Single-residue replacements in a minibinder against Muramidase-2

The target was Muramidase-2 from Eubacteriales.

Target sequence: MEMVQYTVRPGNTLFGIAQFFQTTVNDILKYNNIQTPDAIFVGQVLTVPAGSAETQYHVARPGDSLWIIAQMHGTTVDNLSRLNGLSNPNVIYPGQIIKVR

Starting binder sequence: MEYSEEEVDELRSDIYNRAQEMSTSEIRSALRHLIFEAKELKRKGTLSRLLRRLMIDFVEHSKERLKDSEDKEIHELLDKLLDILKSKN

This is the structural model for those sequences.
């Protein structure tokens, strides 16, 4: 876990920031004394506990897509592709082990 | 292996919450991905009924949240994805 200073950009949400830094919204709130997740503003400097989320995996089931897996685990297809080195996120197979954080 | 009823209920709840929480930019990015994915899965004949339902849920929730939005592109993307999902094989 590494504490990173991150300046909020237009269009950022705590959800997106948490996914990018492999942490959770709750951990960002905790380390910044923020009570509500919608209370961040452009230009605000956040102390982000990067990598604080425990590593977790999902074993793909028949009919899975990265999008379903992303919804299930509170993340995005972009983040899953990055975490798993996937150039074509639409090609996953039953039994494939997908790192979700 | 199939998702349990509890897992499907949780997925549907998660999708609703994502549609409320995401920025317009994040929704737009998700829609572009989903349009590509839906087209590919239909071409391969592998678009499951569950996945189709969940994608439709996302579109419908996003359309309701964004019904008063002036962003023409996002409405076009929503309509396009819905078209793909509801068209016959």
């Amino acid at each position: 876990m590494e504490m990173v200073q991150y300046t909020v950009r237009p269009g950022n949400t705590l959800f997106g920031i948490a996914q990018f830094f492999q942490t959770t919204v709750n951990d960002i709130l905790k380390y910044n004394n923020i009570q509500t997740p919608d209370a961040i503003f452009v230009g605000q400097v956040l102390t982000v506990p990067a990598g604080s989320a425990e590593t977790q995996y999902h074993v793909a089931r028949p009919g899975d897509s990265l999008w379903i897996i992303a919804q299930m685990h509170g993340t995005t297809v972009d983040n899953l592709s990055r975490l798993n080195g996937l150039s074509n996120p639409n090609v996953i197979y039953p039994g494939q082990i997908i790192k979700v954080r | 292996m199939e998702y349990s009823e509890e897992e499907v209920d949780e997925l549907r709840s998660d999708i609703y919450n994502r549609a409320q929480e995401m920025s317009t930019s994040e929704i737009r990015s998700a829609l572009r991905h989903l349009i590509f994915e839906a087209k590919e899965l239909k071409r391969k004949g592998t678009l499951s009924r569950l996945l189709r339902r969940l994608m439709i849920d996302f579109v419908e929730h996003s359309k309701e949240r964004l019904k008063d939005s002036e962003d023409k592109e996002i409405h076009e993307l929503l309509d396009k994805l819905l078209d793909i999902l509801k068209s016959k094989n």

All structures and binding effects described here were computed, and confirming them would take experiments.

(1) One would expect the R18Q variant, compared with the starting design, to bind the target far more weakly. R18, in the binder's first helix, had rested against target F15, whereas the glutamine variant could not be placed reliably on the target. Arginine can lay its long chain and flat guanidinium group against an aromatic ring, and the shorter, neutral glutamine may have been a poor substitute. The starting design remained the parent, meaning the best design so far and the basis for the next replacement.

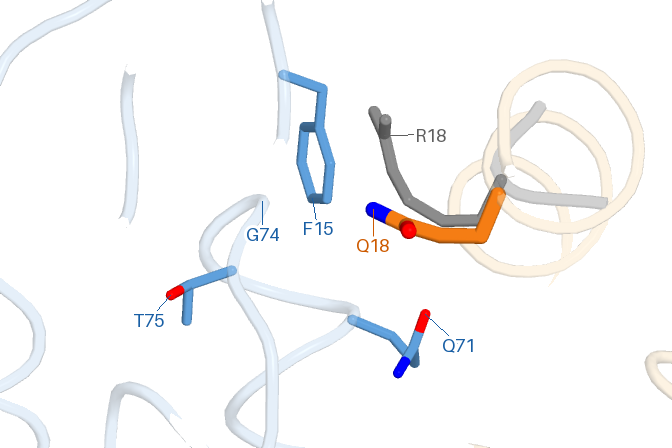
R18Q laid onto the parent's pose near target F15, Q71, G74 and T75, with the old side chain in gray, the new one in orange and target residues in blue. These views use one predicted model apiece and draw its polar contacts as dashes; the discussion ignores those that don't recur across predictions.

(2) F58V was expected to weaken the complex greatly. In the parent, F58 in the third helix packed against target W67; with valine, no dependable binding arrangement emerged. A small, branched side chain probably could not reproduce the broad contact between two aromatic rings. F58 was retained.

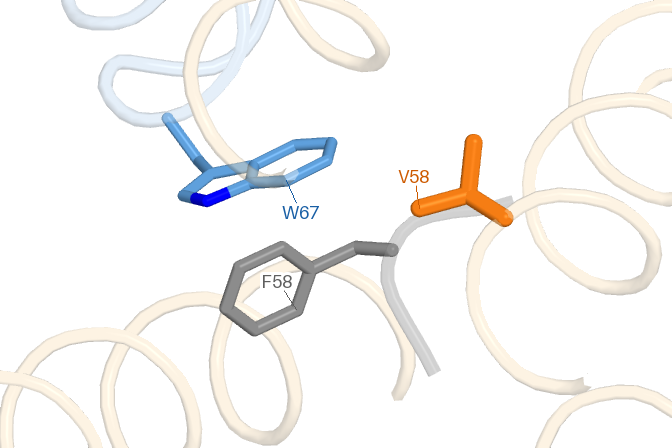
F58V laid onto the parent's pose, with target W67.

(3) Introduced into this binder, L50I was a predicted improvement for binding. Neither leucine nor isoleucine at this third-helix position kept a consistent contact with the target. Elsewhere, binder F36 gained packing against target P89, and binder E37 gained a hydrogen bond to the backbone of target L66. The different branching may have adjusted how the helices sat together, but the contacts offered no direct explanation. This design became the parent.

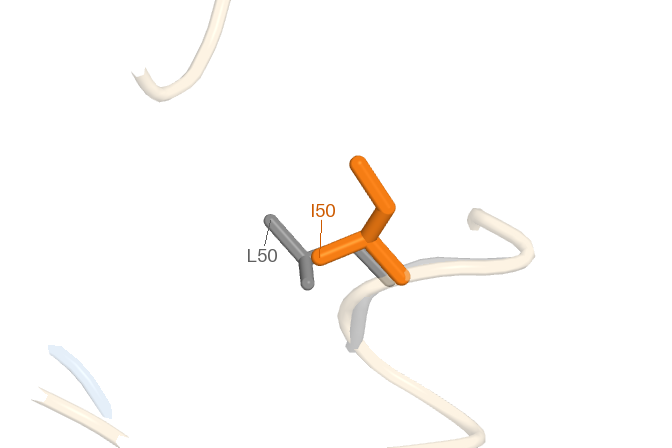
L50I, with the old binder laid onto the new pose and no target residue close enough to draw.

(4) The R18Q variant of the parent carrying L50I was expected to bind the target far more weakly. In this parent, R18 of the first helix only grazed target Q71 and G74, yet its replacement again left the binder without a credible placement. Such light contacts did not explain so large an effect, although the arginine's charge or reach may have mattered. The replacement was discarded.

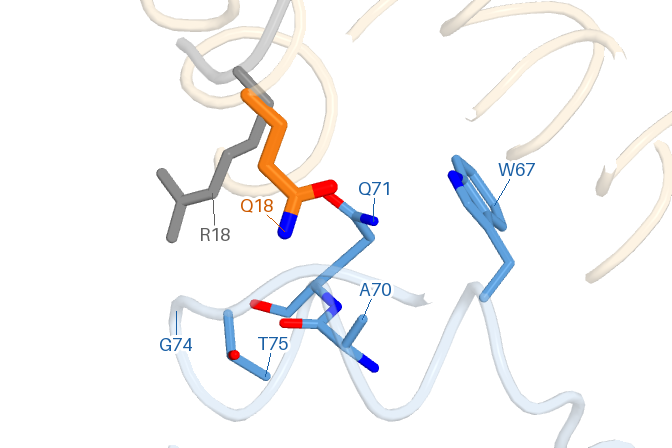
R18Q laid onto the parent's pose, with target W67, A70, Q71, G74 and T75.

(5) L34F was predicted to weaken the complex severely. L34, in the second helix, had lain against target W67, and the variant's position on the target was uncertain. Phenylalanine is also hydrophobic, so the likely difficulty was shape: its larger, rigid ring may not have fitted beside the tryptophan. The parent kept L34.

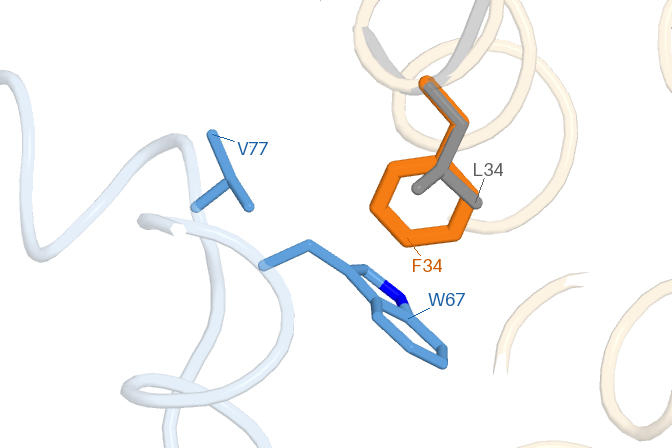
L34F laid onto the parent's pose, with target W67 and V77.

(6) In this binder, F36S was a computed improvement for binding. F36, in the second helix, had packed against target P89, whereas serine formed a hydrogen bond to the adjacent N90. Binder E40 also gained a hydrogen bond to target N90, and binder R18 settled against target G74, while the bond from binder E37 to the target L66 backbone was lost. A small polar residue may have suited this target loop better than a bulky ring. F36S was carried forward with L50I.

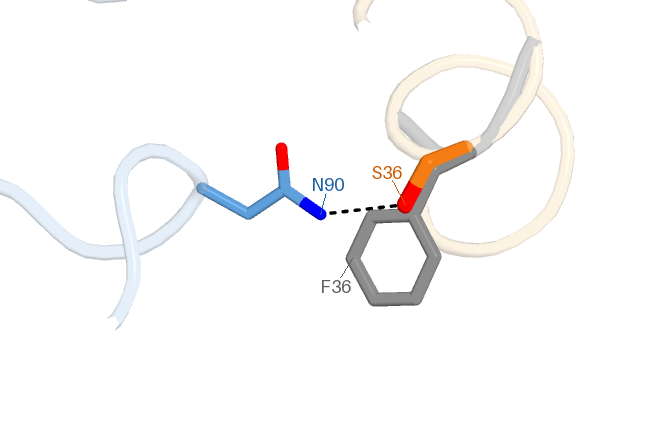
F36S beside target N90, with the old binder laid onto the new pose.

(7) One would expect the H33N variant to bind much more weakly than the parent. H33, in the second helix, had contacted both V77 and P89 of the target. Asparagine kept the V77 contact and formed a hydrogen bond to target D78, but no longer packed against P89, and binder E40 lost its bond to target N90. Binder Y3 gained packing with target I68, and binder E26 a hydrogen bond to target T13. These additions apparently did not compensate for a looser hold on the loop containing P89 and N90, and H33 was retained.

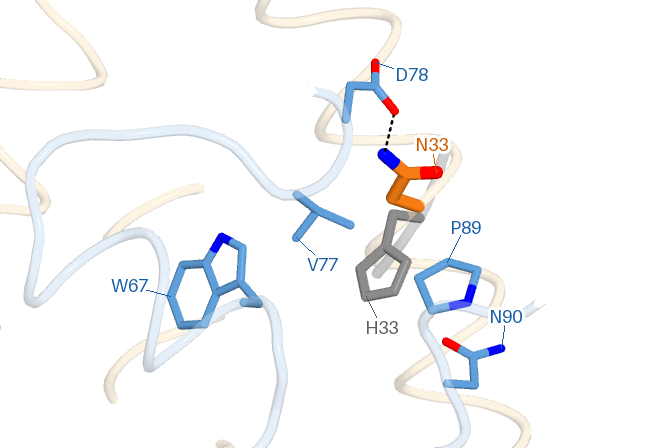
H33N with target W67, V77, D78, P89 and N90.

(8) L54P was expected to destabilize the complex greatly. L54, in the third helix, had packed against target W67 and I68, and no trustworthy model of the bound variant was obtained. Proline lacks the backbone amide hydrogen needed within a helix, so it may have distorted the helix as well as removing the leucine's nonpolar contacts. The parent was unchanged.

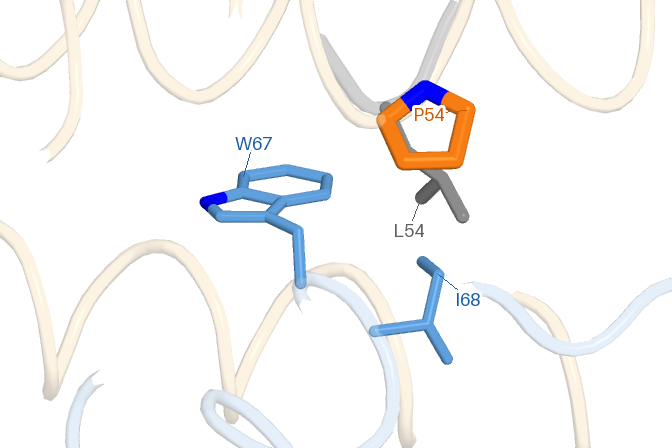
L54P laid onto the parent's pose, with target W67 and I68.

(9) Introduced into the parent, L41R was a predicted gain for binding. L41, in the second helix, had made no lasting contact with the target, whereas arginine donated a hydrogen bond to the backbone of target D64. New packing also appeared between binder Y3 and target I68, binder M22 and target F15, and binder L51 and target S65. The longer, polar side chain probably reached a loop that leucine could not engage. L41R joined L50I and F36S in the new parent.

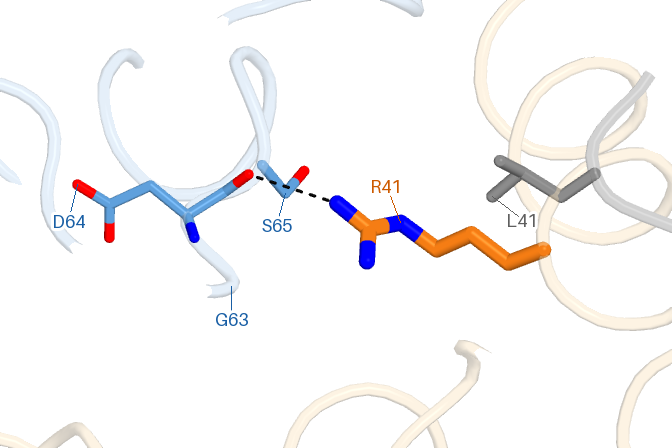
L41R with target G63, D64 and S65.

(10) Compared with this parent, the R18L variant was expected to bind far less tightly. R18 in the first helix now lay against target F15 and G74, and the leucine variant had no well-defined bound position. Since leucine and glutamine both fared poorly, neither a nonpolar nor a neutral polar side chain seemed sufficient, which pointed to arginine's length or positive charge. R18 was kept.

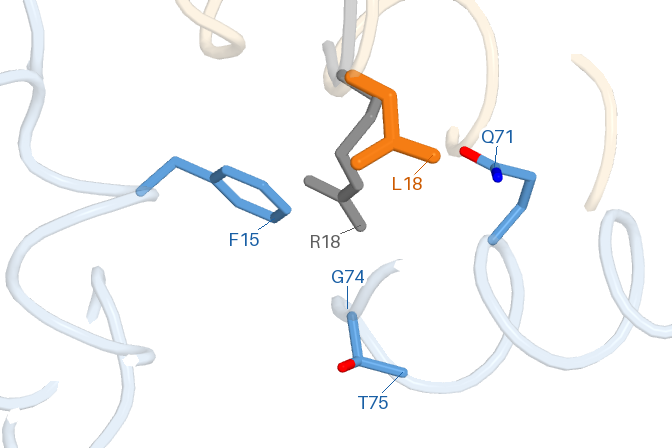
R18L laid onto the parent's pose, with target F15, Q71, G74 and T75.

(11) I15Y was predicted to weaken the complex sharply. I15, in the first helix, had fitted against W67 and Q71, one turn apart on a target helix. The variant could not be positioned with any certainty. Tyrosine's larger ring and polar hydroxyl may have been hard to accommodate at a site suited to a compact aliphatic group. The replacement was not carried forward.

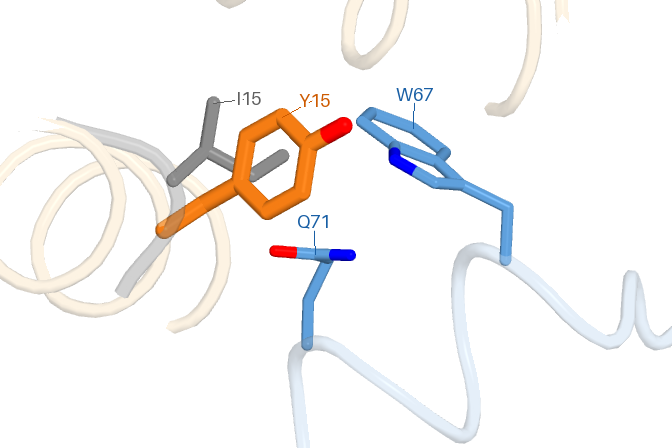
I15Y laid onto the parent's pose, with target W67 and Q71.

(12) In this binder, E10Q was a roughly neutral change for predicted binding. Neither glutamate nor glutamine at this first-helix position engaged the target consistently. Removing a negative charge while preserving side-chain size presumably mattered little away from the contact surface. The parent retained E10.

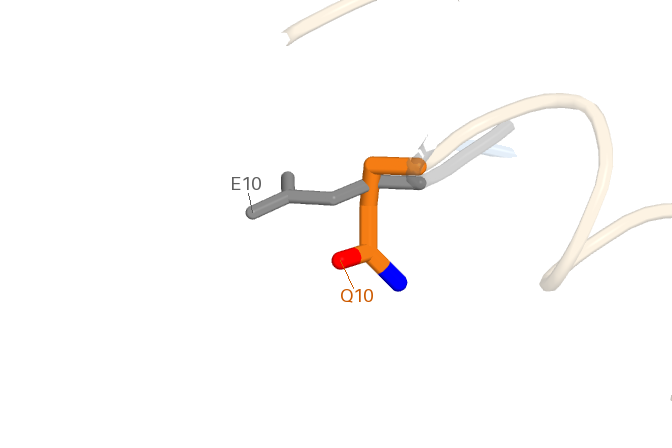
E10Q, with no target residue close enough to draw.

(13) One would expect the L11I variant to bind the target about as tightly as the parent. Both isomers packed from the first helix against target I68 and M72. Nearby, the backbone of binder E2 gained a hydrogen bond to target R61, and binder Y3 exchanged packing against target I68 for packing against D64. The nonpolar patch appeared to accept either branching pattern, and L11 stayed in place.

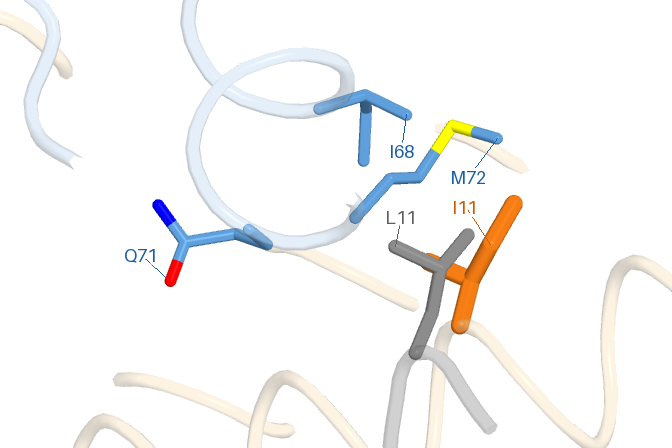
L11I with target I68, Q71 and M72.

(14) D14N was expected to leave the strength of the complex essentially unchanged. D14, in the first helix, had only brushed target Q71 and M72, whereas asparagine formed a hydrogen bond to the Q71 backbone. Its amide can donate a bond that a carboxylate cannot, but competition from water may have left little net benefit. The replacement was not adopted.

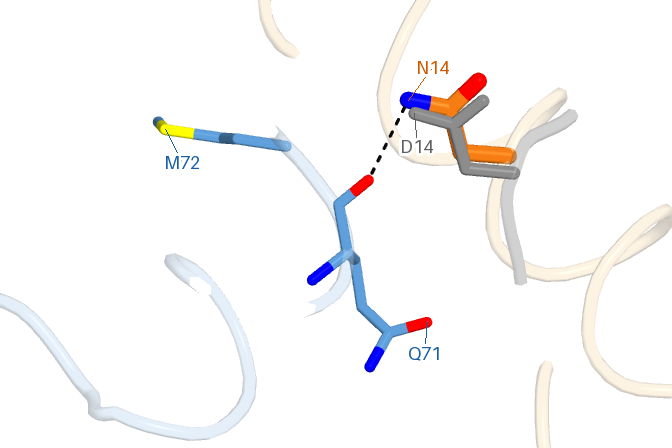
D14N with target Q71 and M72.

(15) Introduced into this binder, L54R was a large setback for predicted binding. In the current parent, L54 of the third helix rested on target I68; with arginine, no convincing complex was obtained. A long, charged side chain was probably ill suited to this nonpolar contact. Together with L54P, the result suggested a need for a hydrophobic residue compatible with a helix. L54 was retained.

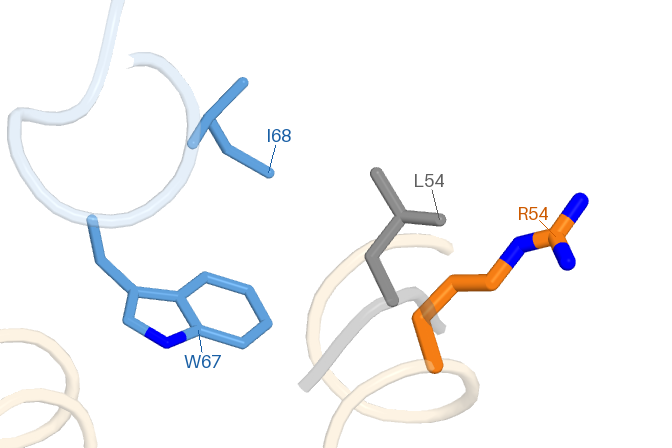
L54R laid onto the parent's pose, with target W67 and I68.

(16) The Y3M variant was expected to bind about as tightly as the parent. Y3, in the binder's N-terminal loop, had packed against target R61, I68 and M72 and formed a hydrogen bond to D64. Methionine only skimmed M72, and the salt bridge between binder E7 and target R61 disappeared. Binder M1 gained packing against target I68, which may have compensated in part, but the contacts did not fully explain the tolerance. The parent kept Y3.

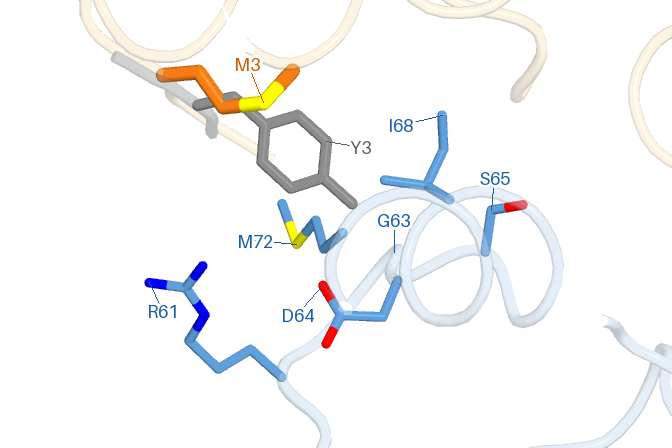
Y3M with target R61, G63, D64, S65, I68 and M72.

The best design overall was design 9, which combined F36S, L41R and L50I. It ranked far above the starting design in predicted binding, and its interface was modelled with confidence.

Final binder sequence: MEYSEEEVDELRSDIYNRAQEMSTSEIRSALRHLISEAKERKRKGTLSRILRRLMIDFVEHSKERLKDSEDKEIHELLDKLLDILKSKN

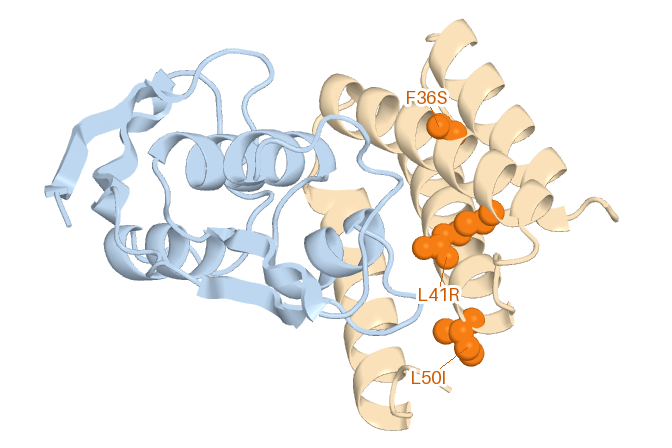
The whole final complex, with the target in pale blue, the binder in pale orange and the side chains changed by F36S, L41R and L50I as orange spheres.

The predictions favored a closely fitted hydrophobic surface around target W67 and I68. On the binder, this meant aliphatic residues at I15, L34 and L54 and an aromatic ring at F58; L51 and M55 also contributed contacts but were not varied. Either leucine or isoleucine served at position 11. Around this core, the preferred binder residues were arginine at 18, against target F15 and G74, and histidine at 33, spanning target V77 and P89.

Toward the target's loops, the predictions favored polar side chains of suitable length: a small serine at binder position 36 for target N90, and a long arginine at 41 for the target D64 backbone. Isoleucine was preferred to leucine at binder position 50, apparently indirectly, while the replacements tried at 3, 10 and 14 made little difference. The binder changes to avoid, on these predictions, were bulky rings at 15 or 34, a small side chain at 58, proline or arginine at 54, glutamine or leucine at 18, and asparagine at 33, even though it brought a new hydrogen bond.